User: The target is a UPF0033 domain-containing protein from Thermosynechococcus: METLDLRGTPCPLNFVRTKLRLQQLPPQQPLEVWLDAGEPIEQVPDSLRMAGYEVLRIEPRQDYFALQVQRPA

The starting binder is a nanobody: QVQLVESGGGSVQAGGSLRLSCAASGKISRQLIVGWFRQAPGKEREGVAALRVSSGSTYYADSVKGRFTVSLDNAKNTVYLQMNSLKPEDTALYYCAAGYMTINPNINPEEYTYWGQGTQVTVSA

Structure prediction before any mutation:
């Protein structure tokens, strides 16, 4: 699974970078994105859902969150 | 970290109603699903109801559908379970739980990370 580290990247740039990477992947191929707590984890998953992407999982880590997201079929 | 504390349990006769409360230690993240589970003595813990914070969507076990309602008060950081038309088989220790979302949210306890200590509900004939 490909990983995109966006810790330290503010909204909305973290969302834009996630979308750009997802557009380069096949449908239903997951991307793991690392996001800071706070505004990133509270807003990026919602923005991706509104854009039509599938949020598969959100996993809390010690000091960040791992988001799994993919393009739909 | 989310700390959850249940309240509102008690004893009631069949046909009665109870409202359970689940107070969270802080703002309930929009990325959470909050669920109610129950466990009767000698039985496995089973899911009762769940609510997706981001959408307000709800999910109910067939055994409680139409009788129980889950809701969220964001201002009070509290999730409620309204239980109507209670039956003796609803007798159990009721737990509030929370977990981060997956694409397949259901009332499967394996998907929930944070758990309260439970509140007893007893329904007598």
């Amino acid at each position: 699974m490909e990983t995109l580290d966006l810790r330290g990247t503010p909204c909305p740039l973290n969302f834009v970078r996630t979308k750009l990477r997802l557009q380069q992947l096949p449908p239903q191929q997951p991307l793991e994105v690392w996001l800071d707590a706070g505004e990133p984890i509270e807003q990026v998953p919602d923005s991706l859902r509104m854009a039509g992407y599938e949020v598969l999982r959100i996993e809390p880590r010690q000091d960040y969150f791992a988001l799994q997201v993919q393009r739909p079929a | 970290q989310v700390q959850l504390v249940e309240s509102g349990g008690g004893s009631v006769q069949a046909g009665g109603s109870l409202r359970l409360s689940c107070a969270a230690s802080g703002k309930i993240s929009r990325q959470l699903i909050v669920g109610w589970f129950r466990q009767a003595p000698g039985k496995e813990r089973e899911g009762v109801a769940a609510l997706r914070v981001s959408s307000g969507s709800t999910y109910y076990a067939d055994s409680v559908k139409g009788r129980f309602t889950v809701s969220l008060d964001n201002a009070k950081n509290t999730v409620y379970l309204q239980m109507n038309s209670l039956k003796p088989e609803d007798t159990a220790l009721y737990y509030c739980a929370a977990g981060y979302m997956t694409i397949n949210p259901n009332i499967n306890p394996e998907e929930y990370t944070y758990w309260g200590q439970g509140t007893q509900v007893t329904v007598s004939a």

Where do they meet?

Model: Numbering sequentially along each chain, the target site has a helical part (Ile41, Glu42, Pro45, Asp46, Arg49) and a strand part (Val55 to Ile58, Pro60, Phe65). The binder's CDR1 faces the helical part through Ser29, Arg30 and Gln31. In its CDR3, Tyr100 rests on target Ile58, Pro60 and Phe65, while Met101 and Ile103 form backbone hydrogen bonds with the strand. All structures and outcomes here come from prediction, with nothing measured in a lab.

User: Tell me if the edit M101E compromises binding.

Model: It doesn't; predicted binding strengthens. Glu101 keeps methionine's backbone hydrogen bond to target Ile58 and adds a salt bridge with target Arg49. That charge pairing probably explains the gain, and this design becomes the current lead.

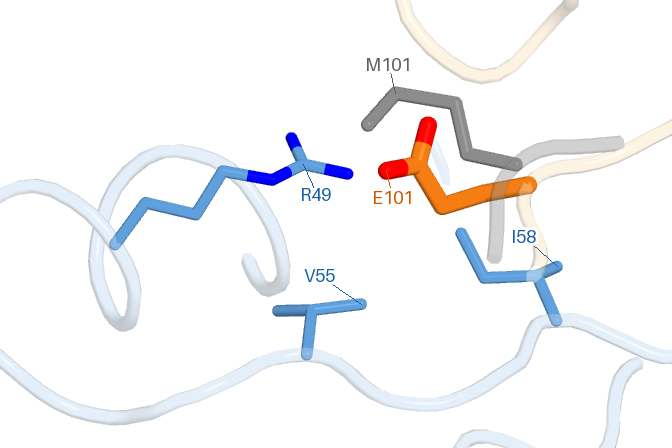
M101E near target Arg49, Val55 and Ile58, with the old side chain gray, the new one orange and target residues blue. In every panel, a dashed line is a polar contact in that particular model; the description keeps to bonds found in a majority of the models.

User: Characterise the effect of R30H+S54Y+Y100E.

Model: Very unfavourable: predicted binding suffers badly, and no reliable pose emerges. The edits remove Arg30's salt bridge with target Asp46, enlarge Ser54 in CDR2 beside target Arg49, and replace Tyr100's ring with a charge. Their separate effects are unknown.

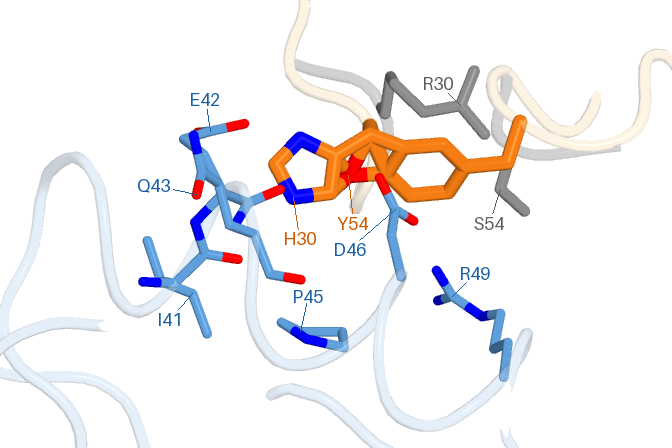
S54Y and R30H, laid onto the earlier pose, near target Glu42, Asp46 and Arg49.

User: How does Y100R stack up against the current lead?

Model: Far behind it in the prediction, with no dependable placement on the target. Tyrosine's ring covers the nonpolar patch of target Ile58, Pro60 and Phe65, which a flexible, charged arginine presumably cannot do as well.

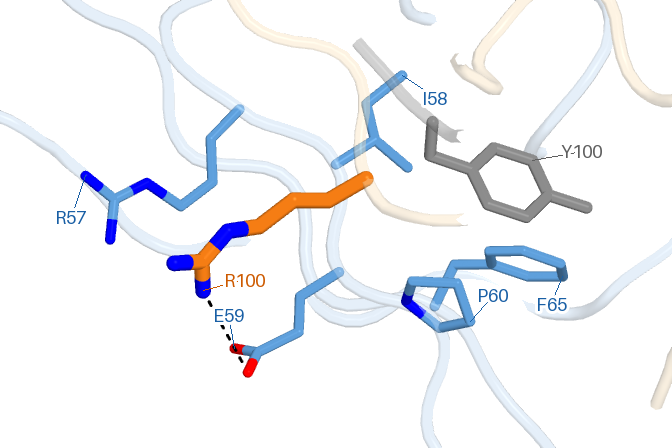
Y100R near target Ile58, Pro60 and Phe65.

User: Tell me if S29H+R30K+S54Y compromises binding.

Model: Yes, predicted binding is severely compromised, and the pose becomes uncertain. Ser29's hydrogen bond to target Glu42 and Arg30's salt bridge with target Asp46 are both at stake. Tyr54 again appears in a poor variant, but never alone, so no single edit can be blamed.

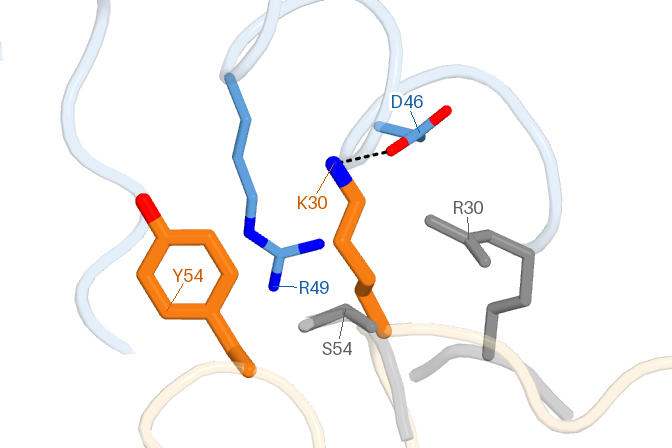
R30K and S54Y near target Asp46 and Arg49.

User: Characterise the effect of S54R+T102I+I103L.

Model: Favourable: predicted binding improves, making this the current lead. Ser54 only grazes target Arg49, whereas Arg54 lies against it despite their like charges. Ile102 settles against target Arg57, which threonine only brushes. Leu103 preserves the backbone hydrogen bond and packing with target Leu56. Fuller packing may be the reason, though no edit is isolated.

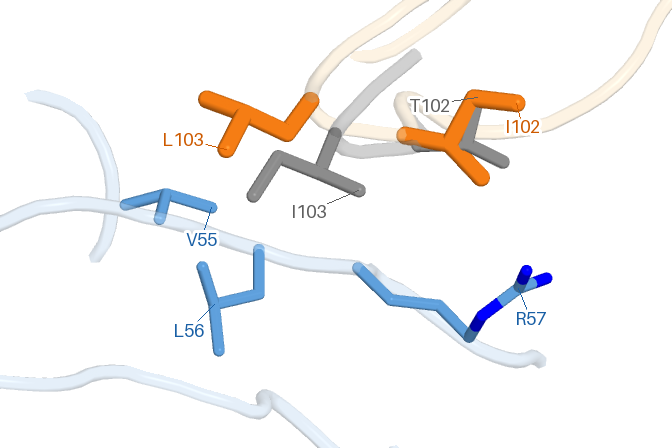
I103L and T102I near target Val55, Leu56 and Arg57.

User: How does Q31N stack up against the current lead?

Model: Far behind it, by prediction. Gln31 hydrogen-bonds to the target's Asp46, Arg49 and Glu42 backbone while nestling against Pro45 and Ile58. Asn31 keeps only the Ile58 contact and bonds to the backbone of target Ile41 instead. It has the same amide but is one carbon shorter, so reach seems to matter.

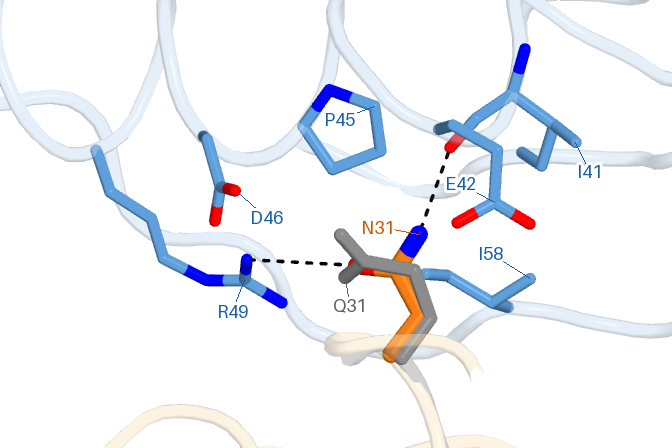
Q31N near target Ile41, Glu42, Pro45, Asp46, Arg49 and Ile58.

User: Tell me if Q31L+R54S+P105I compromises binding.

Model: Yes, predicted binding weakens. Leu31 finds nonpolar contacts with target Ile41 and Phe65 but cannot make glutamine's hydrogen bonds. Ser54 only skims target Asp46 and Arg49, and position 105 stays clear of the target. Binder Glu101 gains contact with target Ile58, while Ser29 loses its bond to target Glu42. The lost hydrogen bonds plausibly outweigh the new packing.

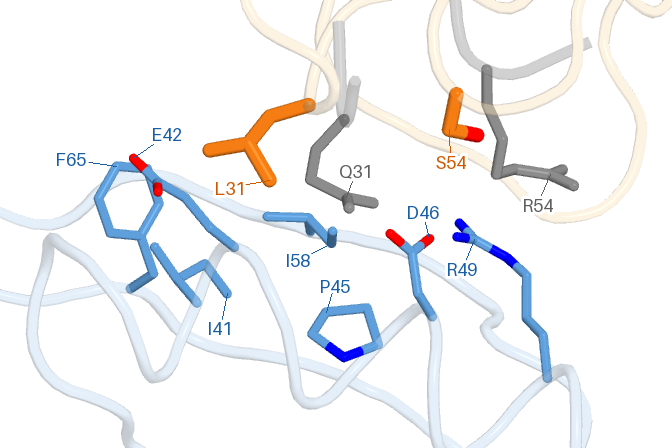
Q31L and R54S near target Ile41, Asp46, Arg49 and Phe65.

User: Characterise the effect of R30G+R54D+L103R.

Model: Strongly unfavourable in the prediction, which yields no trustworthy pose. Glycine cannot bridge to target Asp46, Asp54 reverses the charge beside target Arg49, and Arg103 brings a charge next to target Leu56. Any of these could contribute.

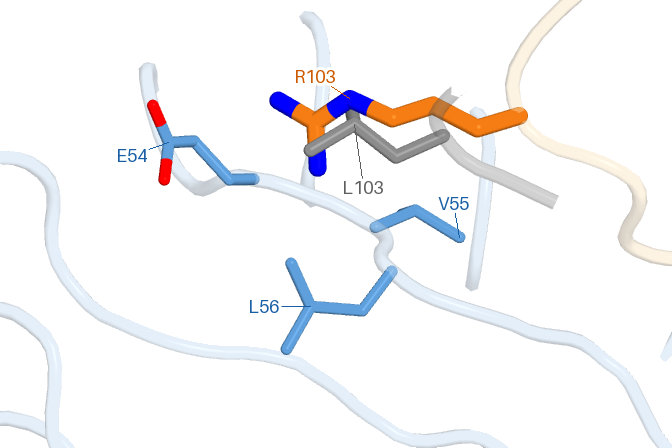
L103R, laid onto the earlier pose, near target Glu54, Val55 and Leu56.

User: How does P105L stack up against the current lead?

Model: It is predicted to come out ahead, and takes over as the current lead. Neither proline nor leucine makes lasting contact with the target, but binder Glu101 now also leans on target Ile58. Removing proline's backbone constraint may let CDR3 settle differently, though the contacts leave the cause open.

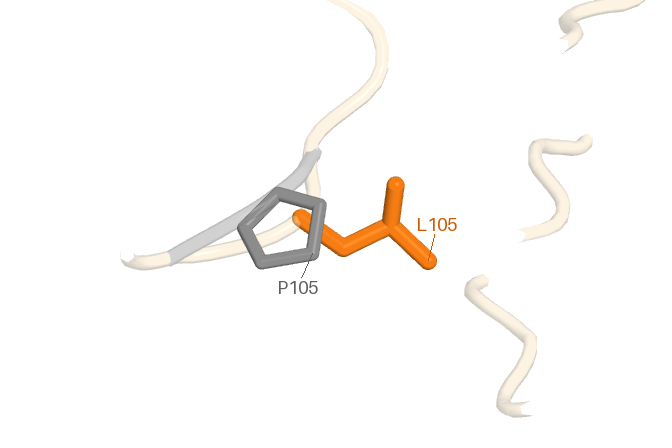
P105L, with no target residue close enough to be drawn.

User: Tell me if S29K compromises binding.

Model: No, predicted binding is intact and about the same. Serine's hydrogen bond to target Glu42 becomes a lysine salt bridge, apparently an even trade. The current lead keeps Ser29.

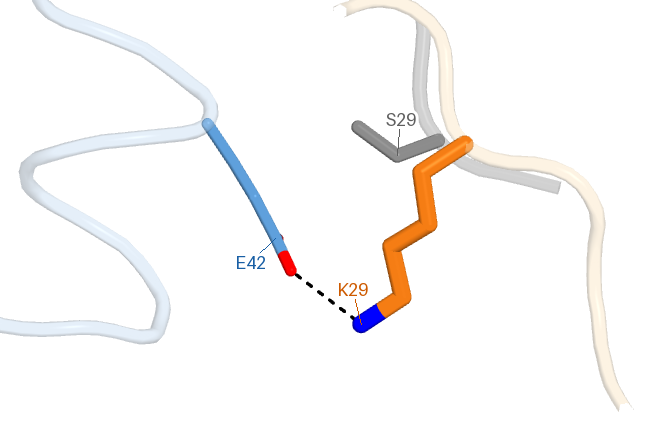
S29K near target Glu42.

User: Characterise the effect of Q31N+R54S+E101D.

Model: Very unfavourable: predicted binding drops sharply. Asn31 again gives up glutamine's network for a bond to the backbone of target Ile41. Ser54 still touches target Arg49. Asp101 keeps the salt bridge with Arg49 and the backbone bond to target Ile58 but loses its packing there, while binder Arg30 adds packing against target Asp46. Q31N is the likeliest cause, given its large effect alone.

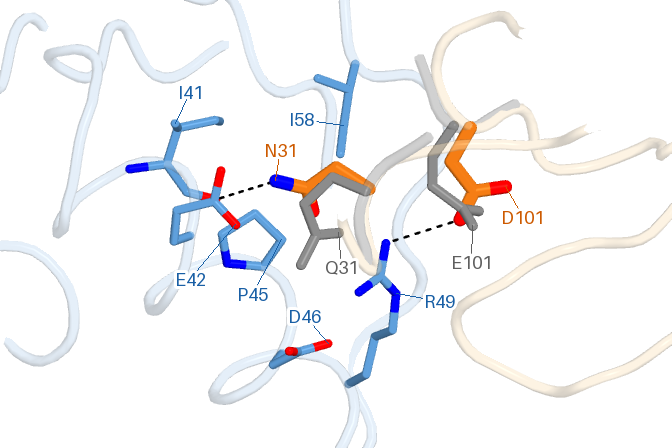
Q31N and E101D near target Ile41, Asp46, Arg49 and Ile58.

User: How does R30H+T113V+Y114M stack up against the current lead?

Model: Behind it, according to the prediction. His30 loses the salt bridge with target Asp46 and only grazes target Glu42. In CDR3, Val113 brushes target Pro60 as threonine does, and Met114 loses tyrosine's faint contact with it. The missing salt bridge is the most plausible explanation.

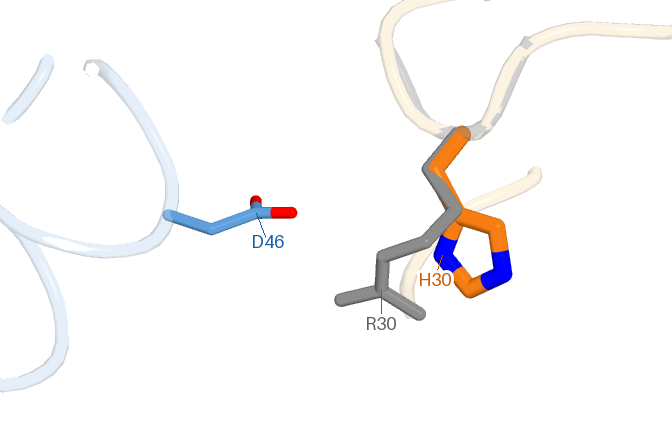
R30H near target Asp46.

User: Tell me if R54W+E101D+Y114L compromises binding.

Model: It doesn't; predicted binding strengthens, and this becomes the current lead. Trp54 lies against target Arg49 without arginine's like charge, and aromatic rings generally pair well with arginine. Asp101 retains the salt bridge with Arg49 and the backbone bond to target Ile58, though not the packing, and Leu114 sits clear of the target. Relieved repulsion may explain the gain, but the credit cannot be divided.

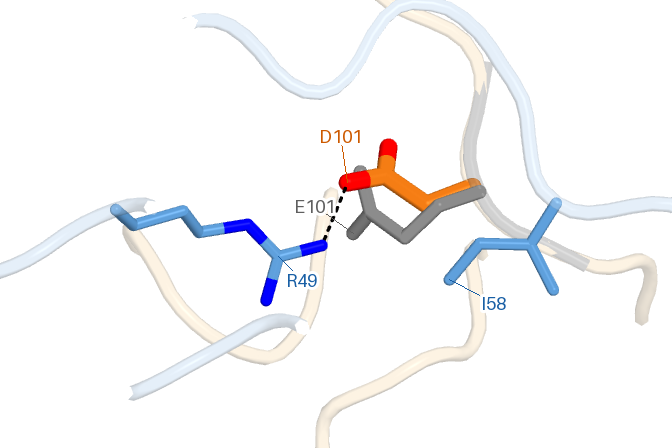
E101D near target Arg49 and Ile58.

User: Characterise the effect of S29R+Y100T+L103E.

Model: Heavily unfavourable for predicted binding, with no credible pose. Arg29 replaces the serine bonded to target Glu42, Glu103 puts a charge beside target Leu56, and Thr100 offers little to cover target Ile58, Pro60 and Phe65. Losing Tyr100 is a likely contributor, as in the earlier trials that replace it.

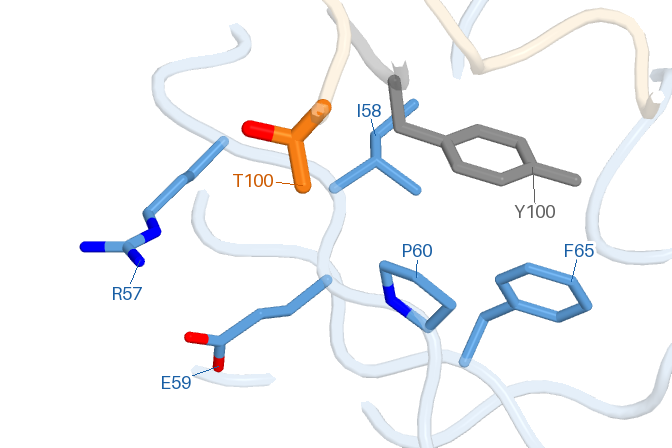
Y100T near target Ile58, Pro60 and Phe65.

User: How does L103A stack up against the current lead?

Model: Roughly level in the prediction, so Leu103 stays. Alanine keeps both the backbone hydrogen bond and the contact with target Leu56, and binder Arg30 gains packing against target Asp46. The backbone seems to matter more here than side-chain bulk.

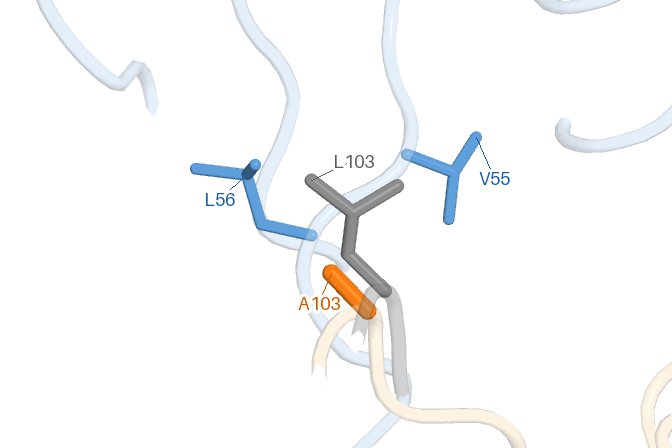
L103A near target Val55 and Leu56.

User: Tell me if R30K compromises binding.

Model: Yes, predicted binding is badly compromised. Lys30 still forms a salt bridge with target Asp46, so the contacts don't explain the drop. Arginine's flat guanidinium group may grip the carboxylate in a way that lysine's amine cannot.

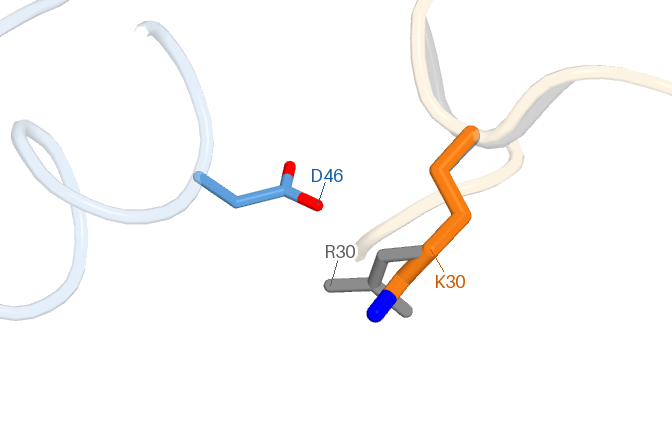
R30K near target Asp46.

User: Characterise the effect of Q31F+D101W+L103F.

Model: Very unfavourable: predicted binding falls steeply, and no convincing pose remains. Phe31 cannot make glutamine's hydrogen bonds, Trp101 cannot form a salt bridge with target Arg49, and Phe103 adds bulk beside target Leu56. Lost polar contacts and crowding could both play a part.

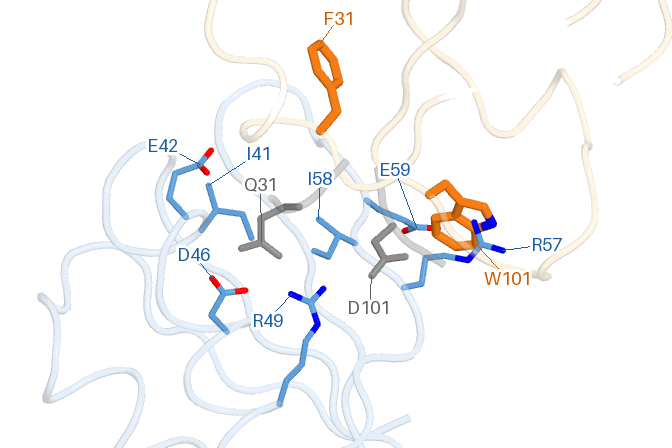
Q31F and D101W, laid onto the earlier pose, near target Glu42, Asp46, Arg49 and Ile58.

User: Which design is best overall?

Model: The one carrying S54W+M101D+T102I+I103L+P105L+Y114L relative to the start: QVQLVESGGGSVQAGGSLRLSCAASGKISRQLIVGWFRQAPGKEREGVAALRVWSGSTYYADSVKGRFTVSLDNAKNTVYLQMNSLKPEDTALYYCAAGYDILNLNINPEEYTLWGQGTQVTVSA

Its predicted binding is far better than the starting design's, and its interface is modelled confidently, including a salt bridge between the unedited binder Glu111 and target Arg57.

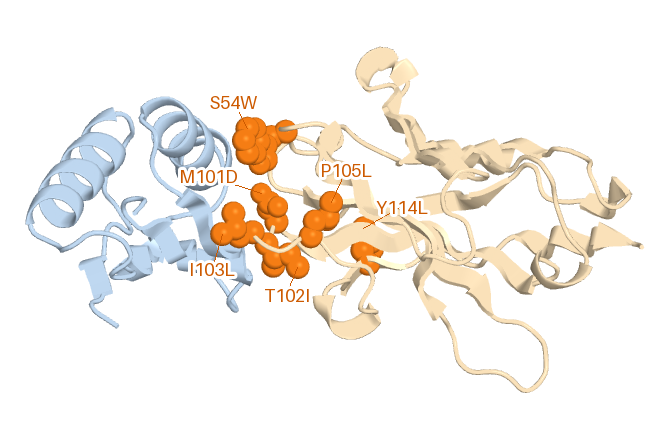
The whole final complex, with the target pale blue, the binder pale orange and the side chains that differ from the start as orange spheres.

User: What does this target want from a binder?

Model: The predictions favour keeping Arg30 against target Asp46, Gln31 for its hydrogen bonds along the helical part, and Tyr100 over target Ile58, Pro60 and Phe65. Around target Arg49, they favour an acidic residue at binder position 101 and, less certainly, tryptophan at 54. Along the strand, they favour backbone hydrogen bonds from binder positions 101 and 103, with isoleucine at 102 beside target Arg57 and a nonpolar residue, even a small one, at 103. Leucine is preferred to proline at binder position 105, and position 29 accepts serine or lysine.

The main things to avoid are a charge in place of Tyr100 and replacements for Arg30 or Gln31, where even the close relatives lysine and asparagine bring large predicted losses.